# Fitting a nanobody to an NlpC family hydrolase

A protein surface that mixes acidic, polar and hydrophobic groups poses a problem of compensation. A partner gains by covering the hydrophobic parts, but must replace the water it strips from nearby charges and backbone groups. Here that surface is a stretch of helices and loops on a cell wall-associated NlpC family hydrolase from Fluviicoccus, and the binder is a 122-residue nanobody.

Target sequence: MNFHRMTPRFAVLLLTVLTLFGCATTRASMPHAALLHVTGEEMLISAYGLMGTPYTPGGTSPSEGFDCSGFVRYVLLENGLSLPERSSDEMYRAGWQPVSREALKPGDLVFFQIGRQSRVNHVGIYVGDGQFIHAPARGGAVRVENLSLPYWQAAWSGARRVAAGG

Starting nanobody: QVQLVESGGGSVQPGGSLRLSCVVSGYTYRIYYMGWFRQVPGKGLEWVSGINFDGFAPYYADSVKGRFTISQDNAKNTVYLQMNSLKPEDTAMYYCAARASEPDSPRRKVYWGKGTQVTVSS

The predicted pose of the binder on its target:
Amino acid sequence: MNFHRMTPRFAVLLLTVLTLFGCATTRASMPHAALLHVTGEEMLISAYGLMGTPYTPGGTSPSEGFDCSGFVRYVLLENGLSLPERSSDEMYRAGWQPVSREALKPGDLVFFQIGRQSRVNHVGIYVGDGQFIHAPARGGAVRVENLSLPYWQAAWSGARRVAAGG
Amino acid sequence: QVQLVESGGGSVQPGGSLRLSCVVSGYTYRIYYMGWFRQVPGKGLEWVSGINFDGFAPYYADSVKGRFTISQDNAKNTVYLQMNSLKPEDTAMYYCAARASEPDSPRRKVYWGKGTQVTVSS
């Protein structure tokens, strides 16, 4: 006789306890997006810690280098957000909260169309004071740029908020 | 538990100098980044300067470049911010931050100090 099988009533008690934890699911089972309740400032620390990392086409790690979306993806992953999106255009279309240029906060993703492209093809992270950090292009490295420069103003496509509470 | 403690803040006249210190204590496996941020009451957090420990040079915000110098003393687990030619606009609470990992965890975490006040007024 299996004593564990004969005590399924302990399992009912456990289900009651789990139901109580489940009934407190607003506390115990917060969505993955809520786990990114680290402030935009904490995302900035991760991003600034990668300053000077070389640009590498298709790159996704500090050791190999980054392309624009690889840099952003790495920063988000280190702050608890795992993304299925691989490209800047996919990130732009991912359904995060749109943010107007006037409402930017540190940690918001900023998106650009560089050249005569029909889609978003570049992404960075807003760091405050009209500036963003990105992996720029072949031959470059992770660095800060000013949104006020005509090049970036002309390429501007929009922004998205991924940080909770931001 | 990793802890950061800032010191060296205070009040100075415009054109004066201050040197901030940030001492890192507790168990660390590796420090990847240390930097300084500042905040004026009612305003957002502003990045000032940082050191990337993966062999890259120190970095500075444009507003402080040429006036501030960040340095480190690994023997004392300390990062310094030398602030010269101080302006009233530099008045803020200055925070030290680090990105580091602990010995039993490869996950990099962010640690903040409690801040030190800098006031520049005539």
């Amino acid at each position: 006789m299996n004593f564990h099988r004969m005590t399924p009533r302990f399992a009912v008690l456990l289900l009651t306890v789990l139901t109580l934890f489940g009934c407190a699911t607003t506390r115990a089972s917060m969505p993955h997006a809520a786990l990114l309740h680290v402030t935009g400032e904490e995302m900035l620390i991760s991003a600034y810690g990668l300053m000077g990392t070389p640009y590498t086409p298709g790159g996704t790690s500090p050791s190999e280098g980054f392309d624009c979306s690889g840099f952003v993806r790495y920063v988000l992953l280190e702050n608890g957000l795992s993304l299925p999106e691989r490209s800047s255009d996919e990130m732009y279309r991912a359904g995060w909260q749109p943010v107007s240029r006037e409402a930017l906060k540190p940690g918001d993703l900023v998106f650009f169309q560089i050249g005569r492209q029909s889609r978003v093809n570049h992404v960075g992270i807003y760091v405050g004071d009209g500036q963003f950090i990105h992996a720029p292009a072949r031959g470059g490295a992770v660095r800060v740029e000013n949104l006020s420069l005509p090049y970036w103003q002309a390429a501007w496509s929009g922004a998205r908020r991924v940080a909770a509470g931001g | 538990q990793v802890q950061l403690v800032e010191s060296g803040g205070g009040s100075v006249q415009p054109g004066g100098s201050l040197r901030l210190s940030c001492v890192v204590s507790g168990y660390t496996y590796r420090i990847y980044y240390m930097g300084w941020f500042r905040q004026v009451p009612g305003k957002g957090l502003e990045w000032v300067s940082g050191i990337n420990f993966d062999g890259f040079a120190p970095y500075y915000a444009d507003s402080v470049k040429g006036r501030f110098t960040i340095s480190q003393d690994n023997a004392k687990n300390t990062v310094y911010l030398q602030m010269n030619s101080l302006k009233p606009e530099d008045t803020a609470m200055y925070y030290c931050a680090a990105r580091a990992s602990e010995p039993d965890s490869p996950r990099r975490k962010v640690y903040w100090g409690k801040g030190t006040q800098v006031t520049v007024s005539s």

Residues are numbered sequentially along each chain, without an antibody numbering scheme, and all swaps are in the binder. Every structure and outcome is a computed prediction, untested by experiment. The starting design, which has no dependable modelled placement on the target, is the current lead at the outset.

## Round 1: N52I, Y59F and A98V

N52I and Y59F in CDR2, with A98V in CDR3, give a poorer predicted binder. All make the loops more hydrophobic, but neither design settles on the target, so contacts cannot explain the difference.

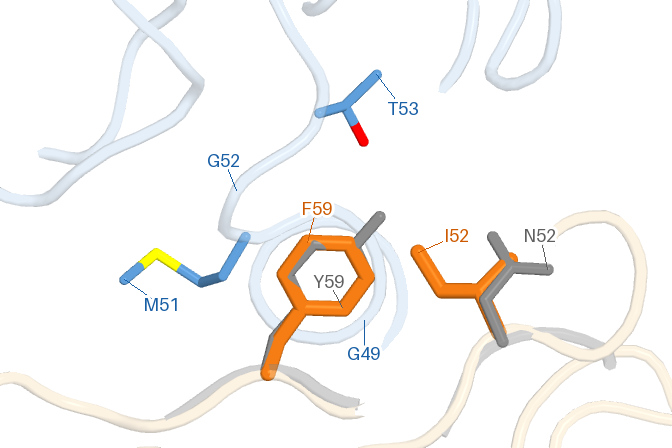
N52I and Y59F near target G49, M51, G52 and T53, with the old binder overlaid on the new pose, old side chains gray, new ones orange and target residues blue. In every panel, a dashed line is a polar contact in that particular model; some don't hold up in repeat predictions, and the text doesn't count them.

## Round 2: N52F and R99D

With N52F and R99D, the modelled interaction gets weaker. An aromatic ring enters CDR2 and a CDR3 charge is reversed, yet no reliable interface emerges.

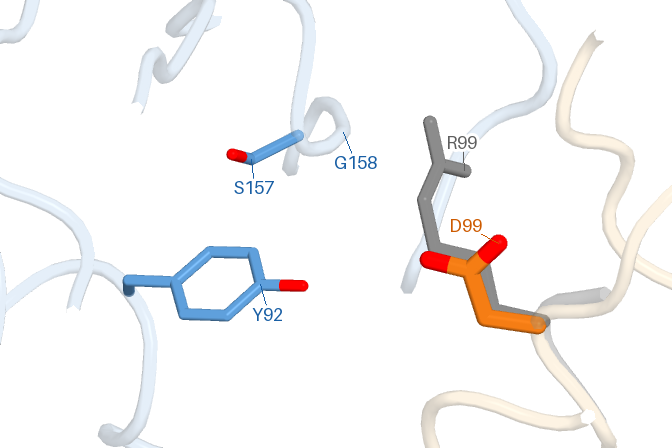
R99D with target Y92, S157 and G158, the old binder overlaid on the new pose.

## Round 3: R99N and V110F

R99N and V110F are predicted to impair binding. Trading a charge for an amide and enlarging a hydrophobic side chain in CDR3 leaves the placement uncertain.

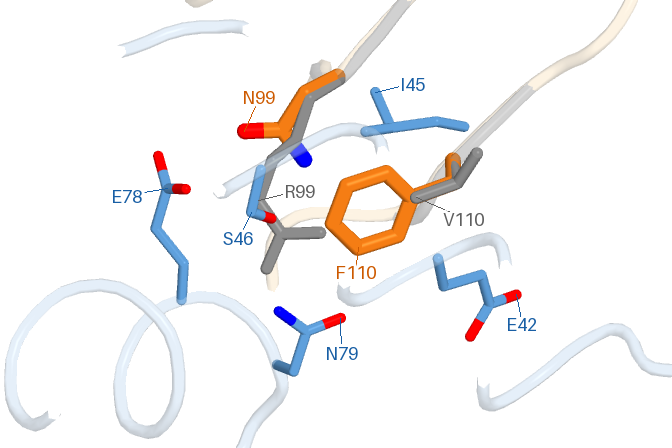
V110F and R99N with target E42, I45, S46, E78 and N79, the old binder overlaid on the new pose.

## Round 4: A97F and R108N

The A97F and R108N variant is predicted to bind more weakly. CDR3 gains bulk at its base and loses a positive charge, again without trustworthy contacts to interpret.

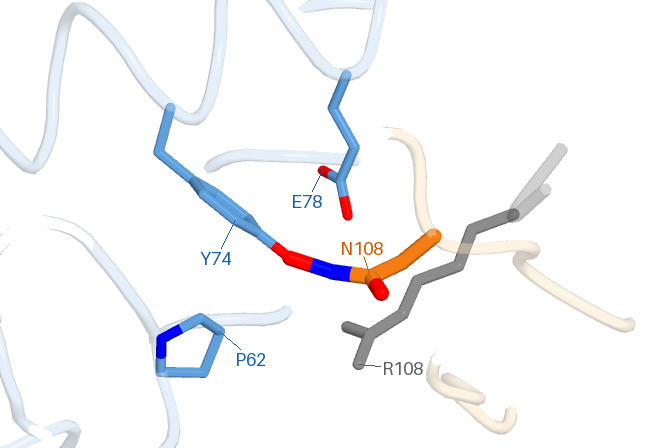
R108N with target P62, Y74 and E78.

## Round 5: A97Y and V110Q

After A97Y and V110Q, predicted binding is weaker. These larger, more polar CDR3 side chains also yield no settled complex, and the starting design remains the current lead.

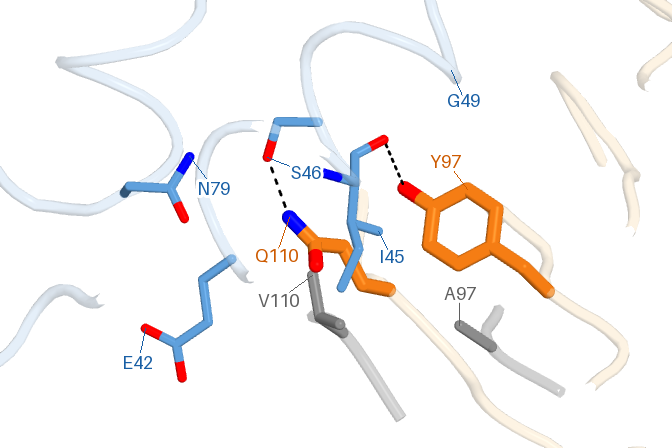
V110Q and A97Y with target E42, I45, S46, G49 and N79.

## Round 6: A97P and R99L

A97P and R99L make a far better predicted binder. A defined interface appears, with binder P97 against target I45 and binder L99 against target I45 and S46. Leucine plausibly suits this hydrophobic spot better than charged arginine, while proline restricts the backbone at the base of CDR3. Neither swap can be credited alone, and both enter the current lead.

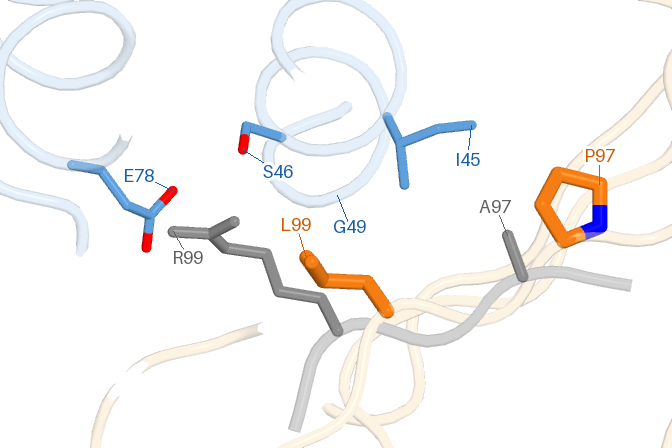
R99L and A97P with target I45, S46, G49 and E78.

## Round 7: Y33A, N52L and R107E

With Y33A, N52L and R107E, the modelled interaction gets much weaker, and the binder loses its defined placement. Alanine removes the CDR1 ring that covers target I45 and Y48, and glutamate puts a negative charge where R107 grazes target E78. Either could be costly, as could replacing N52, which skims target Y48 through M51.

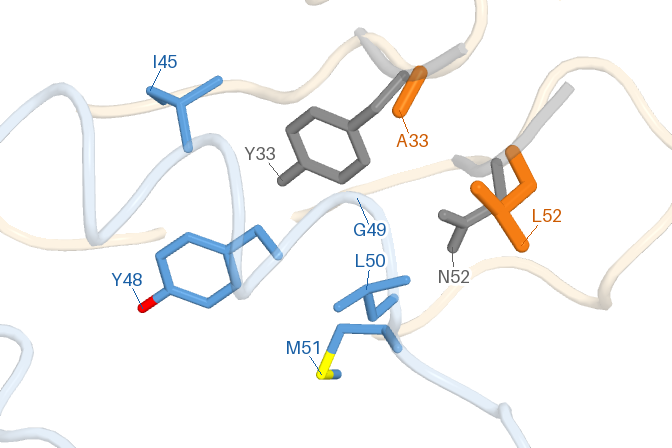
N52L and Y33A with target I45, Y48, G49, L50 and M51, the variant overlaid on the earlier pose.

## Round 8: L99V and R108K

L99V and R108K are predicted to impair binding severely. In the current lead, L99 rests on target I45 and S46, and R108 forms a salt bridge with target E78. The variant has no reliable placement. Although both swaps are conservative, valine has less reach and lysine lacks arginine's broad hydrogen-bonding head, so shape may matter as much as chemical class.

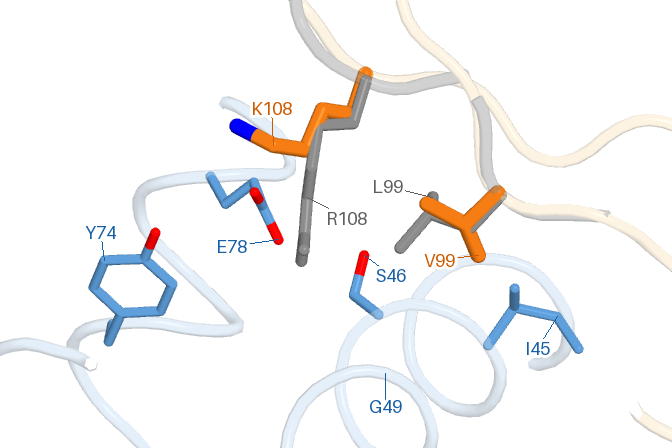
R108K and L99V with target I45, S46, G49, Y74 and E78, the variant overlaid on the earlier pose.

## Round 9: Y33M, N52S and F56Y

Y33M, N52S and F56Y yield a far poorer predicted binder, with no settled interface. Flexible methionine may be a poor substitute for the flat ring on target I45 and Y48. However, serine also shortens a side chain at the interface edge, and tyrosine adds a hydroxyl to the ring lying on target G52.

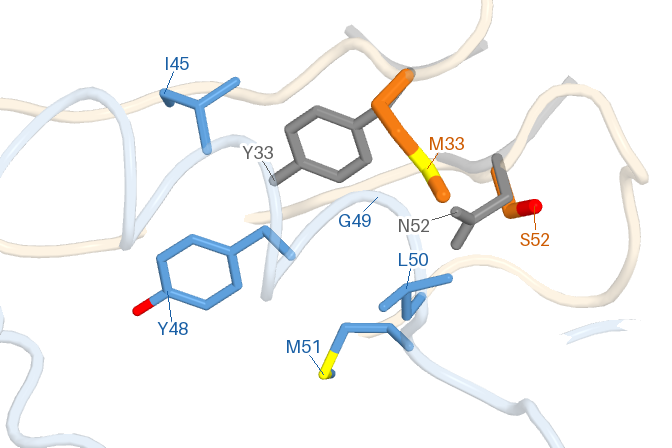
Y33M and N52S with target I45, Y48, G49, L50 and M51, the variant overlaid on the earlier pose.

## Round 10: N52H and V110W

The N52H and V110W variant is predicted to bind much more weakly. Rings replace N52, beside the target's Y48 to M51 stretch, and V110, which sits against target E42 and I45. Crowding at either position could explain why the complex becomes uncertain. The round 6 design remains the current lead.

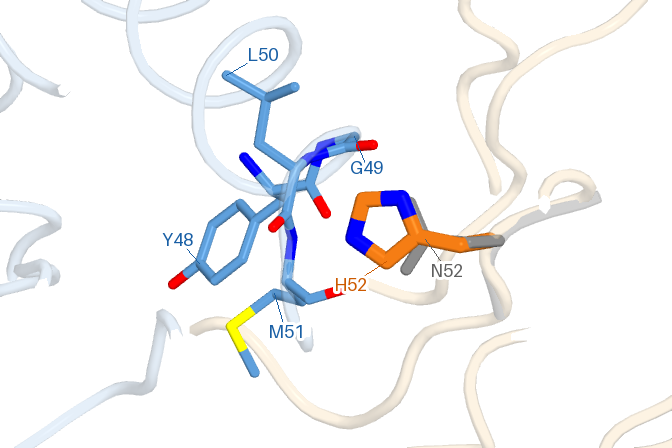
N52H with target Y48, G49, L50 and M51, the variant overlaid on the earlier pose.

## Round 11: E102R, R107Y and V110H

With E102R, R107Y and V110H, all in CDR3, predicted binding is much stronger. Where R107 only brushes target E78, tyrosine lies against target Y74, L77 and E78. Histidine keeps valine's packing on target E42 and I45 and adds hydrogen bonds to the E42 backbone and S46, which seems well suited to a partly polar helix face. Position 102 makes no lasting contact before or after.

The binder also shifts, so that its R108 gains a backbone hydrogen bond to target E78 and its framework W112 reaches target I45. The swaps share the credit and all pass into the current lead.

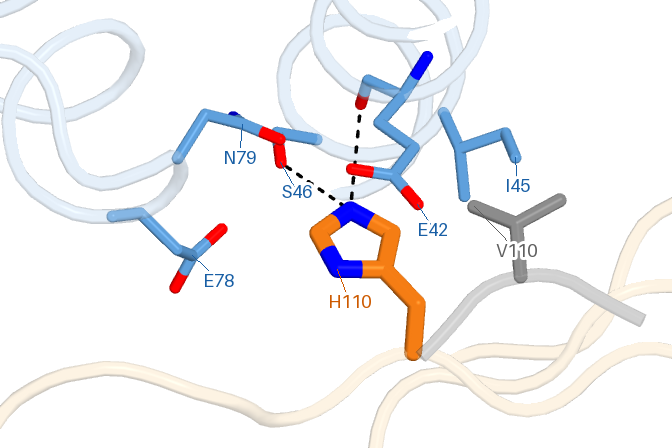
V110H with target E42, I45, S46, E78 and N79.

## Round 12: D54G and P106R

D54G and P106R make the modelled interaction much weaker. Position 54 stays clear of the target, but R106 loses the backbone hydrogen bond that proline makes to target Y74. As the binder shifts, its Y107 leaves target Y74 and L77, and its F37 leaves target Y48. New contacts, including a hydrogen bond from binder N52 to the target Y48 backbone, do not compensate. Proline's rigidity may help hold CDR3 in place.

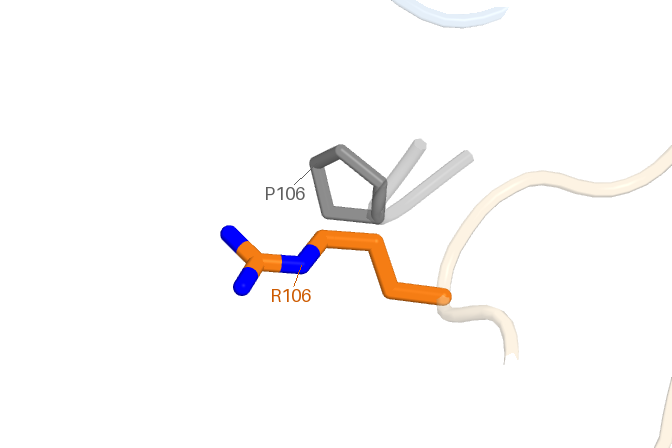
P106R, with no target residue close enough to draw.

## Round 13: F56R, P97A and Y107R

F56R, P97A and Y107R give a much poorer predicted binder. R56 gains a hydrogen bond to the target M51 backbone and A97 still meets target I45, but R107 only skims the patch that tyrosine covers. Binder L99 and F37 lose their packing on target I45 and Y48, respectively, and binder R108 loses its hydrogen bond to the target G49 backbone. These losses appear to outweigh the polar gains.

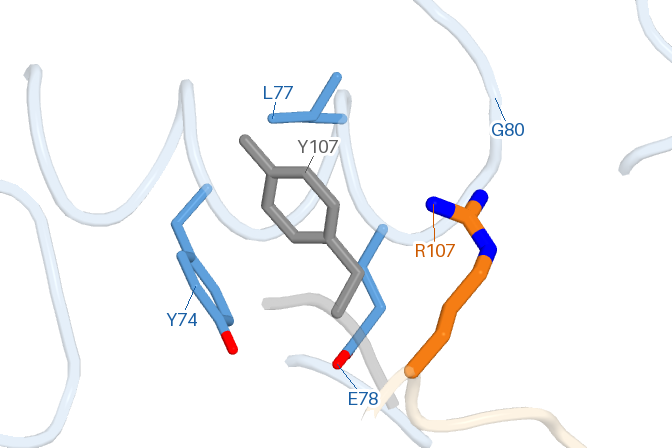
Y107R with target Y74, L77, E78 and G80.

## Round 14: Y33F, Y59F and H110R

Y33F, Y59F and H110R are predicted to impair binding. The phenylalanines keep the tyrosines' packing, on target Y48 and G49 for position 33 and M51 for position 59. Arginine retains histidine's contacts and adds a hydrogen bond to target N79. The binder shifts, but the contacts offer no clear reason for the decline.

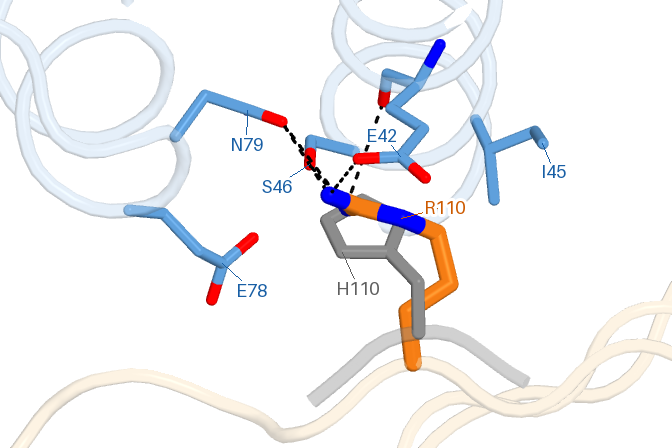
H110R with target E42, I45, S46, E78 and N79.

## Round 15: L99M and Y107R

With L99M and Y107R, predicted binding is far weaker. Methionine leaves target I45 and only grazes S46 and E78, arginine holds no steady contact, and binder R108 again loses its bond to the target G49 backbone. The echo of round 13 suggests that tyrosine suits position 107, though it is never changed alone. The round 11 design remains the current lead.

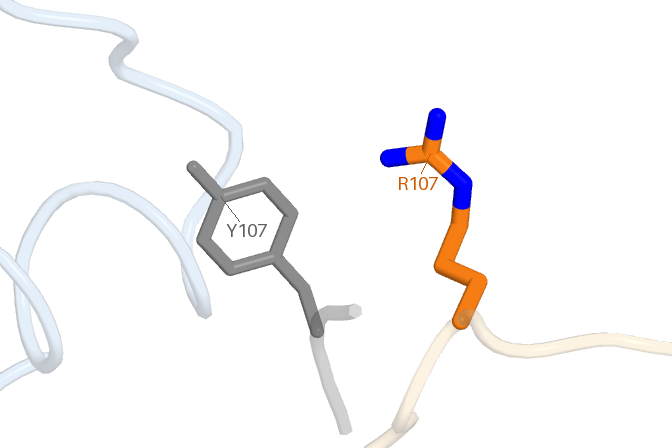
Y107R, with the old binder overlaid on the new pose and no target residue close enough to draw.

## Round 16: G55R and P58T

The G55R and P58T variant is predicted to bind more tightly. Glycine makes no steady contact, whereas arginine stretches along target G52, T53 and P54, apparently contributing length rather than a salt bridge. Position 58 stays off the target, but neighbouring Y59 gains a hydrogen bond to the target M51 backbone, perhaps because CDR2 adjusts. Both swaps join the current lead.

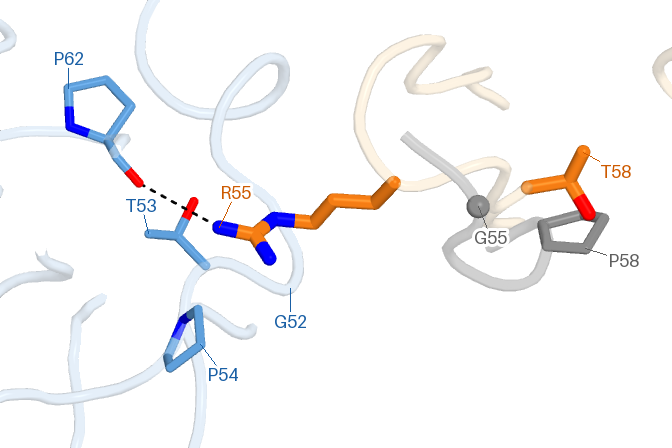
G55R and P58T with target G52, T53, P54 and P62.

## Round 17: N52D, Y59F and P106L

N52D, Y59F and P106L give a poorer predicted binder. Aspartate, like asparagine, only brushes target G49 and M51. Phenylalanine still touches target M51 but loses the hydrogen bond to its backbone and the packing on G52, while leucine gives up proline's backbone bond to target Y74. The shifted binder gains contacts from F37 to target L44 and R55 to target T53, which seem insufficient to offset those losses.

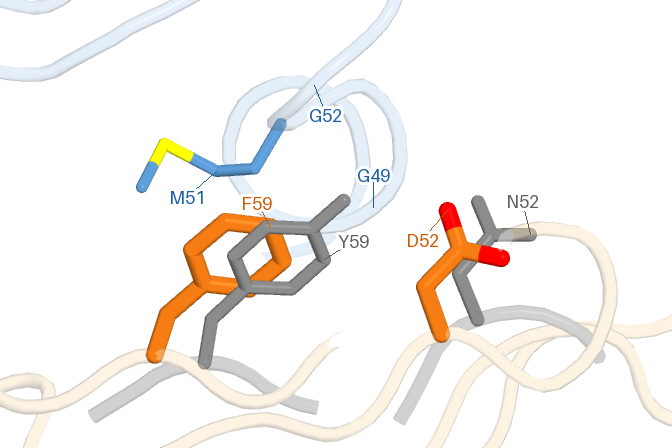
Y59F and N52D with target G49, M51 and G52.

## The resulting design

The round 16 design is the best overall. It carries G55R, P58T, A97P, R99L, E102R, R107Y and V110H, has a confidently modelled interface, and is predicted to bind far more tightly than the start.

Final nanobody: QVQLVESGGGSVQPGGSLRLSCVVSGYTYRIYYMGWFRQVPGKGLEWVSGINFDRFATYYADSVKGRFTISQDNAKNTVYLQMNSLKPEDTAMYYCPALASRPDSPYRKHYWGKGTQVTVSS

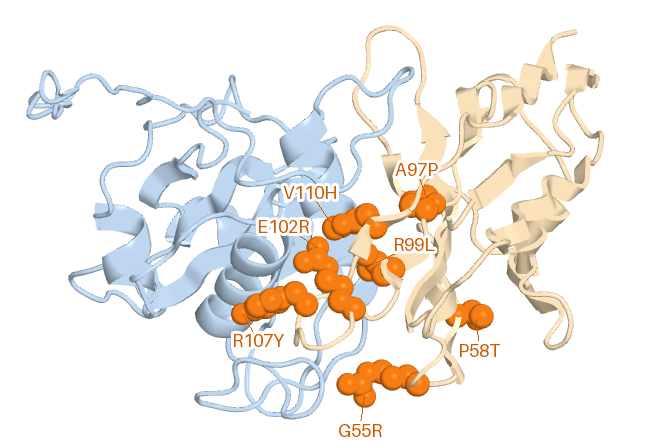
The whole final complex, with the target pale blue, the binder pale orange and side chains that differ from the start shown as orange spheres.

## What this target asks of a binder

The predictions favor hydrophobic cover for target I45 and Y48. Binder P97, L99, F37 and W112 gather on I45, while binder Y33, F37 and W47 meet Y48. Next to this core, they favor a compact hydrogen-bonding side chain such as H110, facing target E42 and S46, and arginine at 108, which pairs with target E78 and bonds to the backbone of target S46 and G49.

At one edge, the models favor binder P106 and an aromatic Y107 against target Y74, L77 and E78. At the other, they favor a long side chain at 55 and a tyrosine at 59 along the target's M51 to P54 loop.

Designs fare worse in the predictions when they lose tyrosine at 33, 59 or 107, replace N52 or P106, exchange L99 or R108 for similar residues, or put tryptophan or arginine at 110. Because swaps always come in groups, these are cautions about combinations, and no single residue is proven essential.